# Pairing a minibinder with a strand of a DUF4825 protein

An exposed β-strand poses an awkward chemical problem. Its backbone can already hydrogen-bond with water, so a partner must replace those bonds while accommodating the side chains around them. On this target, a DUF4825 domain-containing protein from Bacillaceae, those side chains are a mixture of acidic, basic and nonpolar groups, with a helix alongside.

Target sequence: MTKKLLLLLMSFSLLLNGCSSVENAKEDIFGFKGTYIGDANTLGNMIRQLPSAEYFEGMELKTKEKPYGMVLAYSIEDEPVNEAAVKKTVLANAAFLFALVKNADWITFAFGDQRYTVTKEDLQKWYGKELASFKSADDLENLIQISLRDGMKVDEFFNDMNKAQDSL

Starting minibinder, 68 residues: MFLAIDEANETVVVSADDGEVRVPLATADEAALEEAGRRLLEALSGDPDDRDRELRAFRRRLRRFLRR

Here is the predicted structure of the unmutated complex.
Amino acid sequence: MTKKLLLLLMSFSLLLNGCSSVENAKEDIFGFKGTYIGDANTLGNMIRQLPSAEYFEGMELKTKEKPYGMVLAYSIEDEPVNEAAVKKTVLANAAFLFALVKNADWITFAFGDQRYTVTKEDLQKWYGKELASFKSADDLENLIQISLRDGMKVDEFFNDMNKAQDSL
Amino acid sequence: MFLAIDEANETVVVSADDGEVRVPLATADEAALEEAGRRLLEALSGDPDDRDRELRAFRRRLRRFLRR
Repeated sequence: MTKKLLLLLMSFSLLLNGCSSVENAKEDIFGFKGTYIGDANTLGNMIRQLPSAEYFEGMELKTKEKPYGMVLAYSIEDEPVNEAAVKKTVLANAAFLFALVKNADWITFAFGDQRYTVTKEDLQKWYGKELASFKSADDLENLIQISLRDGMKVDEFFNDMNKAQDSL
Repeated sequence: MFLAIDEANETVVVSADDGEVRVPLATADEAALEEAGRRLLEALSGDPDDRDRELRAFRRRLRRFLRR
């Protein structure tokens, strides 16, 4: 009897000290793991939980033939373009989308006329990890934050992209 | 609220939290997509001021997205 009462008090205390709100149970973004690229509503729900979601305008799903990809459009109308911040957003959001979406091979991020195309293959080489192997948002976020702290490494990803384009 | 062009199924999806409206790509002009967004927002319960604000934001996004 006494031990059950203590457990109830601890649980009640945790509930009082819990998150700021329960009005809408927040979905763990990894609850979407295993999504297919054709599921526009689920993709949009993922994107709303990612950095820069307030700027997201829409998408094009390119799934007529492989390799499958998507174009994600973001607004820059009311904000000065911070290229360093945009590059970090690209690397972070692409990591989550490739980790969660089974059959996405590439993603183009369009910030107005500025377009950044990331392939799953190149991003996994750059992170040094198979992105689909992640089982939790916290573990993936930790990898992302460690990698993004190195501004020279970030610049290297995008500089290698430019060199490949110039060779054409 | 956002748009998704689903080229494989030849549709444009107007999507919000709990709902979507699909418009055939062949008929998905600005007016058709705006009307789909309006219907979706009216079906979602909420403060009228919030709906008006979201509809204005959707119109801006719609115009920018269609220019692509």

All structures and outcomes here are computed predictions, and real binding may differ. Each candidate is made from the best design so far, called the reference, and is compared with it. Edits carry forward only when a candidate becomes the new reference.

## The pairing strand and its surroundings

Candidate 1. Does Ala8Asn damage the interface?

Result: Yes, predicted binding suffers. Ala8, in the loop after the binder's first strand, rests against target Thr63, whereas asparagine only grazes Thr63 and Lys64. Binder Leu3 gains a backbone hydrogen bond to target Glu57, and binder Arg64 settles against target Glu77, but these do not compensate. The larger, polar amide may fit this spot less well than a methyl group.

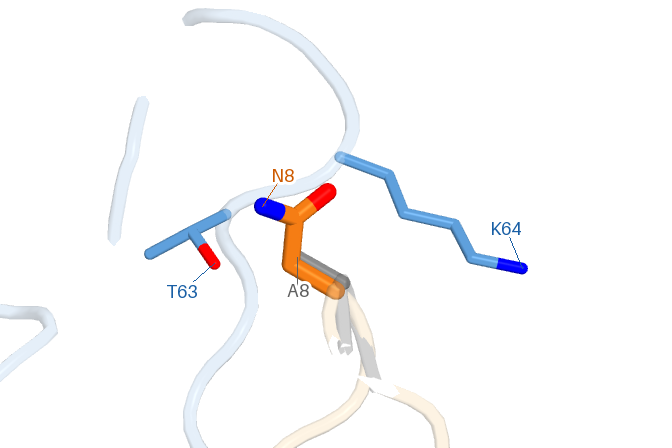
Ala8Asn beside target Thr63 and Lys64, with the old side chain in gray, the new one in orange and target residues in blue. Only one of the repeated predictions is pictured each time, with dashes for its possible hydrogen bonds; a bond that most other predictions lack is treated as absent in the text.

Candidate 2. How does binding shift, if at all, with Ile5Leu?

Result: It is not expected to shift appreciably. Either isomer in the first strand forms backbone hydrogen bonds with target Met59 and Leu61 and lies against Glu60. Binder Phe65 loses contact with target Gly58, Met59 and Ala73, at no evident overall cost.

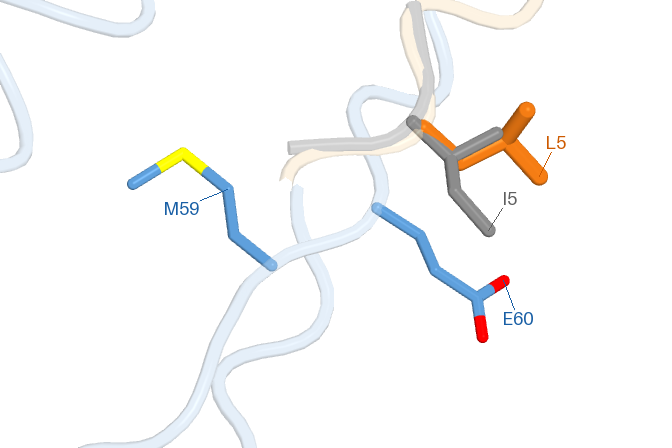
Ile5Leu with target Met59 and Glu60.

Candidate 3. Is Ser15Ala likely to make the binder stickier?

Result: No, modelled binding is about the same. Ser15, on the binder's second strand, hydrogen-bonds to target Asn41, which alanine scarcely reaches. Binder Arg68 also picks up contact with target Ala73. The serine's hydrogen bond appears dispensable, perhaps because water serves Asn41 equally well.

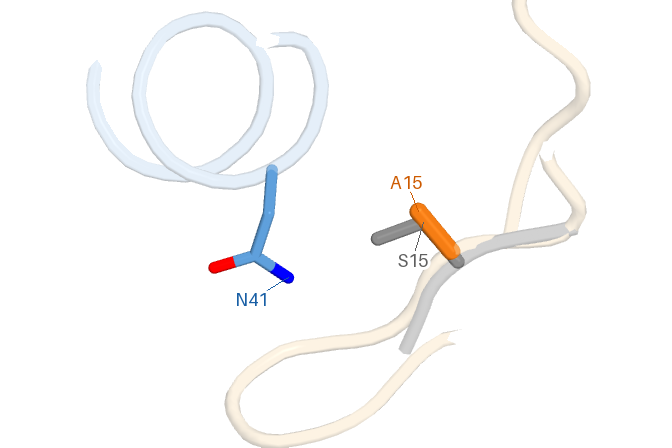
Ser15Ala beside target Asn41.

Candidate 4. Are Phe2Leu and Ala8Ile together harmful or helpful?

Result: Very harmful, according to the prediction. In the reference, the ring of first-strand Phe2 lies against target Gly44, Phe56 and Met59, while binder Ala8 meets target Thr63. The edited binder cannot be placed reliably. Losing the broad ring, crowding the loop, or both could be responsible.

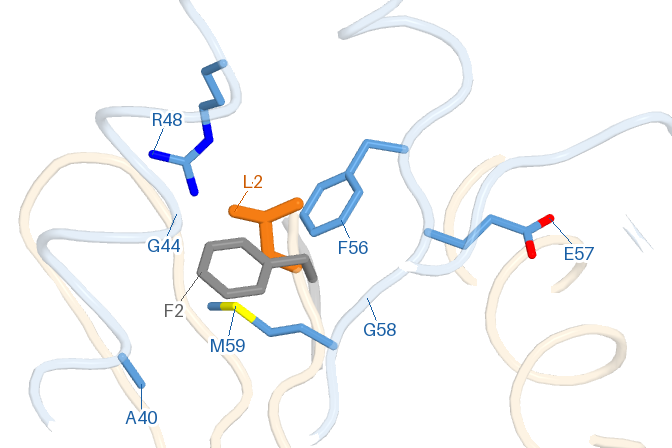
Phe2Leu among target residues including Gly44, Arg48, Phe56 and Met59.

Candidate 5. Does Asp50Ala weaken the interface?

Result: No, binding is predicted to hold. Position 50 lies in the binder's second helix, and neither residue makes lasting contact with the target, so this charge seems to matter little.

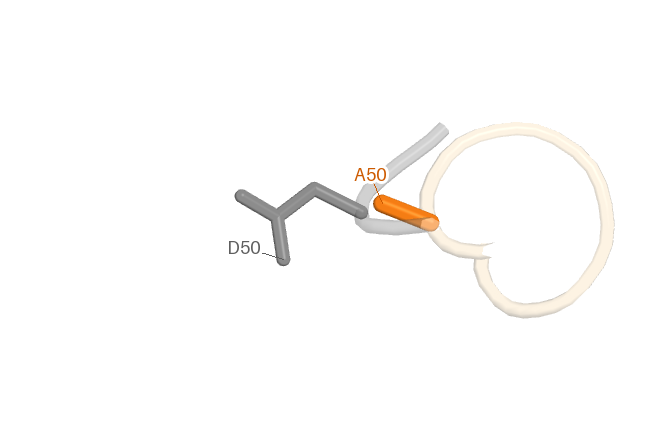
Asp50Ala, with no target residue near enough to show.

## The loop beside the target's lysines

Candidate 6. Which way, if either, does binding move with Ala4Gly and Glu7Gln?

Result: Predicted binding moves sharply downward. In the reference, first-strand Ala4 touches target Met59, and loop residue Glu7 lies along target Lys62 and Lys64, forming a salt bridge with Lys62. After the edits, no dependable bound arrangement emerges. Glycine removes a methyl group and loosens the backbone, while glutamine removes a charge, but their effects cannot be separated here.

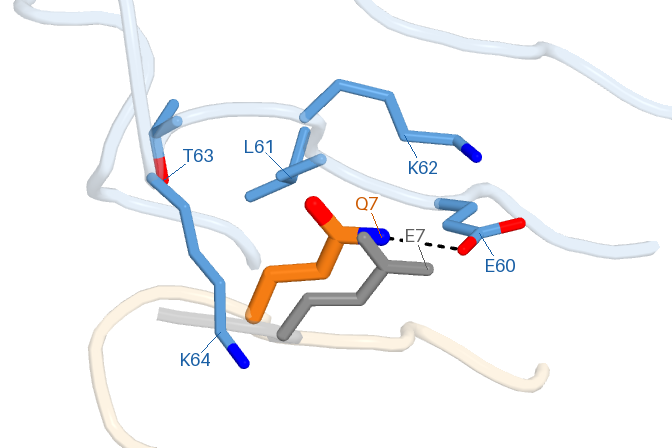
Glu7Gln beside the target stretch from Glu60 to Lys64.

Candidate 7. Are Glu7Arg and Arg68Tyr likely to tighten the binder's grip?

Result: No, a weaker grip is expected. Arginine at binder position 7 turns an uneasy proximity to target Glu60 into a salt bridge and adds a backbone hydrogen bond with Leu61, but gives up the contacts with Lys62 and Lys64. At the binder's C-terminus, Arg68's salt bridge to target Glu60 disappears, and tyrosine only brushes target Gly112 and Arg115. Losses at either position may outweigh the gains.

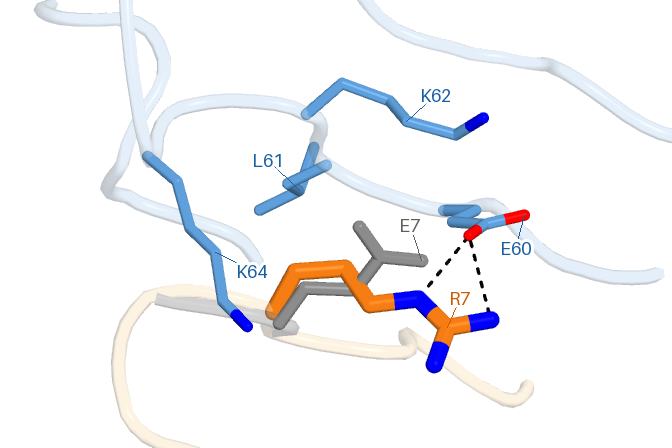
Glu7Arg with target Glu60, Leu61, Lys62 and Lys64.

Candidate 8. Is Glu7Leu alone harmful or helpful?

Result: Harmful, as modelled. Leucine lies against target Glu60, Lys62 and Lys64 but cannot form the salt bridge to Lys62. Binder Arg64 also loses its bridge to target Glu77. Nonpolar contact seems a poor substitute for a negative charge beside two lysines.

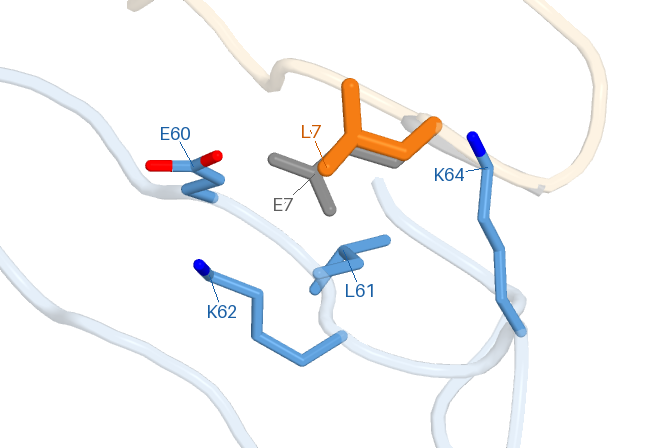
Glu7Leu with target Glu60, Leu61, Lys62 and Lys64.

## The strands facing the target's helix

Candidate 9. Does Glu20Leu damage the interface?

Result: No, computed binding holds about level. Glu20, on the binder's third strand, hardly reaches target Asn41. Leucine makes fuller contact with it, but an added contact need not bring a net benefit.

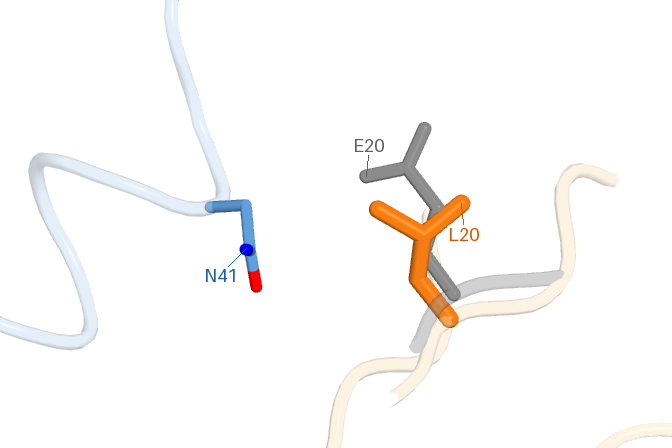
Glu20Leu near target Asn41.

Candidate 10. How does binding respond, if at all, to Ser15Leu?

Result: Predicted binding shifts upward, and this candidate becomes the reference. The second strand trades its serine hydrogen bond to target Asn41 for leucine packed against both Ala40 and Asn41. Elsewhere, binder Arg64 gains packing with target Glu77, and binder Phe2 loses it with target Met59. Since alanine removes the same hydroxyl without benefit, the gain plausibly comes from leucine's longer nonpolar reach toward the helix.

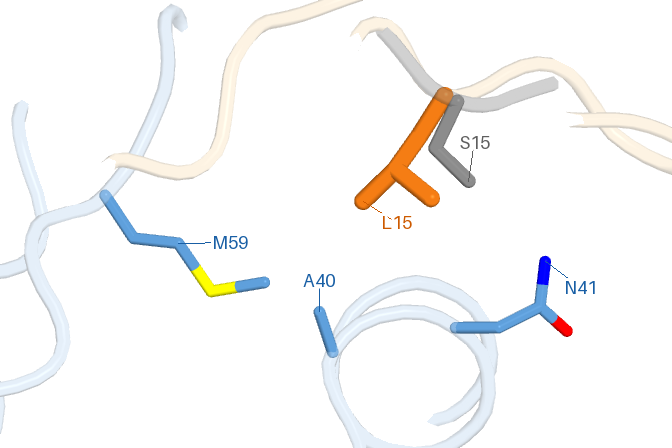
Ser15Leu with target Ala40, Asn41 and Met59.

## The first strand and the adjoining loop

Candidate 11. Is Glu7Met likely to make the new reference stickier?

Result: No, it is predicted to be far less sticky. In this reference, Glu7 has a backbone hydrogen bond to target Leu61 as well as its lysine contacts and salt bridge. Methionine only skims target Glu60, Leu61, Lys62 and Lys64. Binder Arg68 also loses its bridge to target Glu60, and binder Arg64 its packing with target Glu77. A flexible chain of similar length apparently cannot replace the carboxylate.

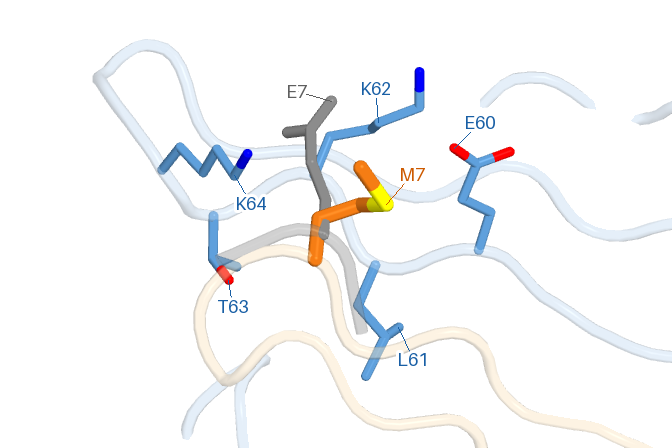
Glu7Met alongside target residues Glu60 through Lys64.

Candidate 12. Does Ile5Pro hurt or help?

Result: It hurts greatly in the prediction, leaving no trustworthy placement for the binder. Ile5 pairs through its backbone with target Met59 and Leu61. Proline lacks an amide hydrogen and distorts strands, so it probably breaks the pairing that isoleucine and leucine both support.

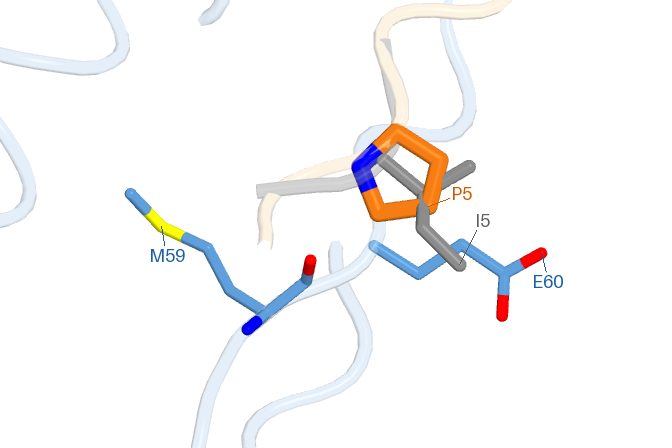
Ile5Pro with target Met59 and Glu60.

Candidate 13. Does Leu3Gln compromise the interface?

Result: Yes, expected binding suffers severely, and the binder's position becomes uncertain. First-strand Leu3 engages target Met59 through a backbone hydrogen bond, which glutamine could also make, so the contacts alone do not explain the loss. A nonpolar side chain here may help hold the binder's own strand in shape.

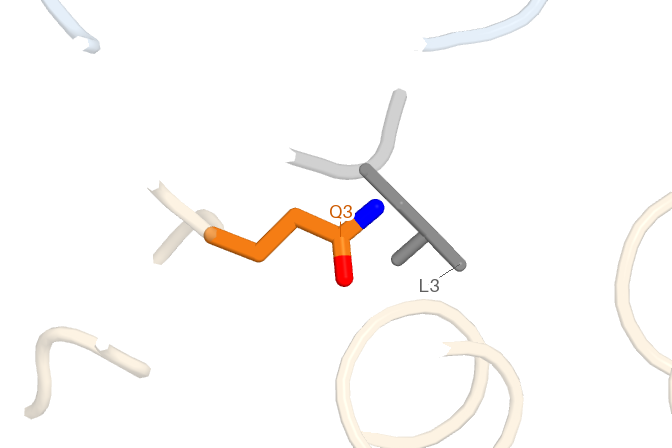
Leu3Gln laid onto the reference's pose, with no target residue near enough to show.

Candidate 14. How does binding shift, if at all, with Glu7Leu now that the binder carries Leu15?

Result: It shifts far downward in the prediction. Leucine retains only packing against target Lys62, losing the salt bridge, the Lys64 contact and the backbone bond to Leu61. Binder Arg68's bridge to target Glu60 goes too. The edit is unfavorable in both backgrounds, which strengthens the case for a negative charge here.

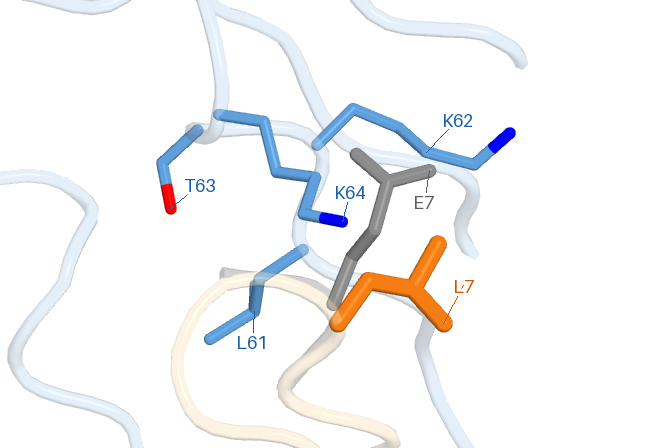
Glu7Leu with target Leu61, Lys62, Thr63 and Lys64.

Candidate 15. Is Glu10Leu likely to make the binder cling more tightly?

Result: No, modelled binding weakens. Glu10, on the binder's second strand, has only marginal contact with target Lys64, and leucine has no persistent target contact. So small a change explains little, though longer-range attraction to the lysine may be lost.

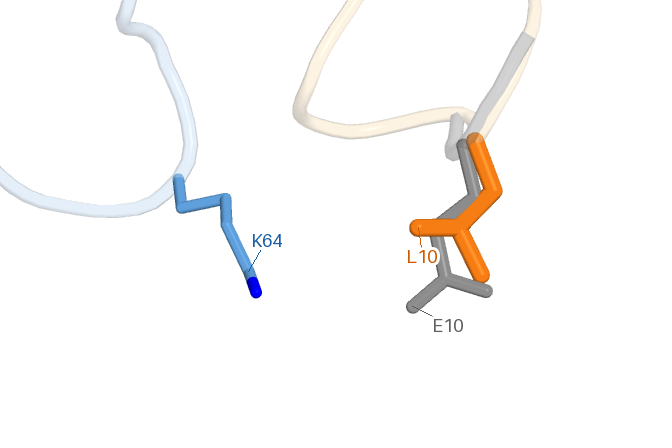
Glu10Leu near target Lys64.

Candidate 16. Is Glu7Asp harmful or helpful?

Result: Neither, by prediction, so the binder keeps Glu7. Aspartate preserves the backbone bond with target Leu61 and the packing against Lys62 and Lys64. It lacks the salt bridge but hydrogen-bonds to the backbone of target Thr63, while binder Arg64 loses packing with target Glu77. This suggests that an acidic group in the loop matters more than one particular salt bridge.

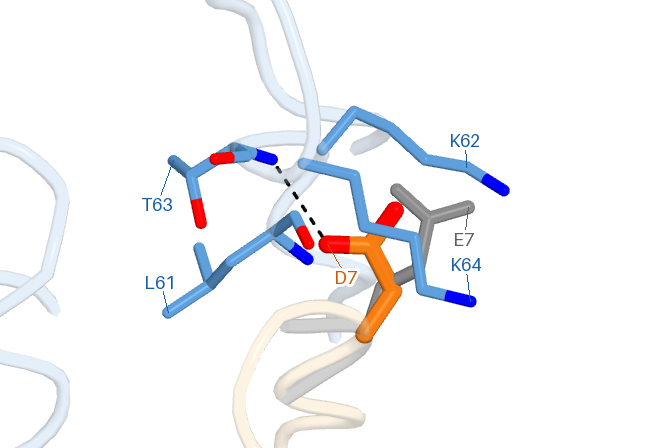
Glu7Asp with target Leu61, Lys62, Thr63 and Lys64.

## Side chains away from the target

Candidate 17. Does Val21Thr damage the interface?

Result: No, it is predicted to benefit binding, and this candidate becomes the reference. Threonine replaces a methyl with a hydroxyl on the binder's third strand while keeping the branched shape. Neither residue has sustained target contact, and binder Glu7 loses its backbone bond to target Leu61. The contacts do not explain the gain.

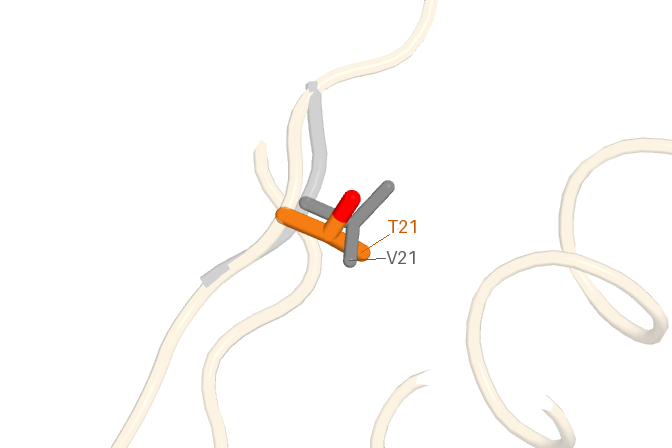
Val21Thr, with no target residue close enough to appear.

Candidate 18. How does binding shift, if at all, with Leu3Ile and Asp50Val?

Result: Computed binding shifts upward, and both edits are kept. Binder Ile3 retains the backbone bond to target Met59, and Val50, like the aspartate before it, has no regular target contact. Binder Leu15 gains a backbone hydrogen bond to target Arg48, while binder Phe2 loses contact with target Gly58. Isoleucine's preference for strands may help, but neither edit is tested alone, and the neutral result for Asp50Ala does not reveal what valine does.

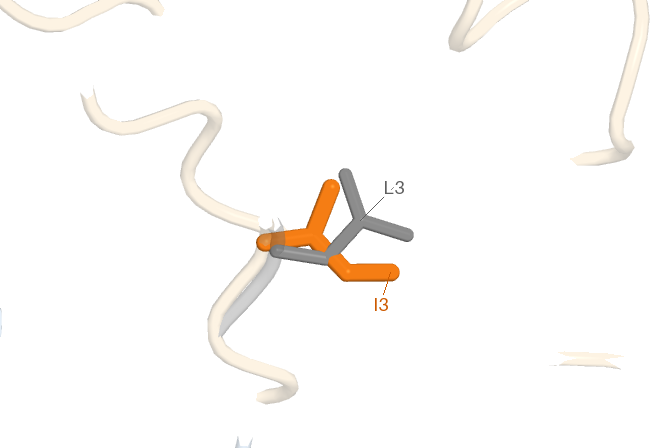
Leu3Ile, with no target residue close enough to appear.

## The whole interface

Candidate 18 is the best design overall. It carries Leu3Ile, Ser15Leu, Val21Thr and Asp50Val, and its predicted binding is far better than the starting design's, with a confidently modelled interface.

Final sequence: MFIAIDEANETVVVLADDGETRVPLATADEAALEEAGRRLLEALSGDPDVRDRELRAFRRRLRRFLRR

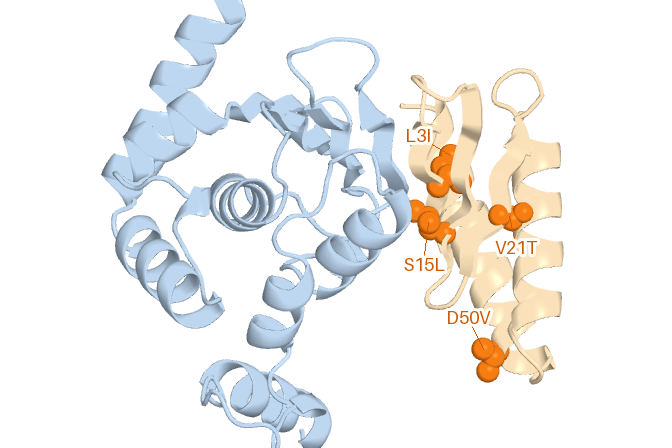
The final complex, with the target in pale blue, the binder in pale orange and side chains that differ from the start as orange spheres.

The predictions favor a binder whose first strand pairs with target Met59 and Leu61 through positions 3 and 5. Isoleucine or leucine suits both, whereas glutamine at 3 and proline at 5 are strongly disfavored. Around this pairing, binder Phe2 covers target Gly44, Arg48 and Phe56, binder Ala4 meets target Met59, and binder Ala8 fits against target Thr63 and Lys64. Keeping all three is prudent, although only position 8 is tested alone, and there asparagine fares worse.

Toward the target's helix, the predictions favor a sizeable nonpolar side chain at binder position 15, with leucine reaching target Ala40 and Asn41. Nearby, binder Asp17 forms a salt bridge with target Arg48. At the binder's far end, Arg64 and Arg68 pair with target Glu57 and Glu60, and binder Phe65 lies over target Gly58, Met59 and Ala73, though no candidate isolates these contributions. Binder Thr21 and Val50 belong to the favored design without steadily touching the target.

Beside the target's lysines, the predictions favor glutamate or aspartate at binder position 7 and glutamate at 10. Avoid exchanging these acids for nonpolar side chains: the same leucine that improves predicted binding at position 15 weakens it at both.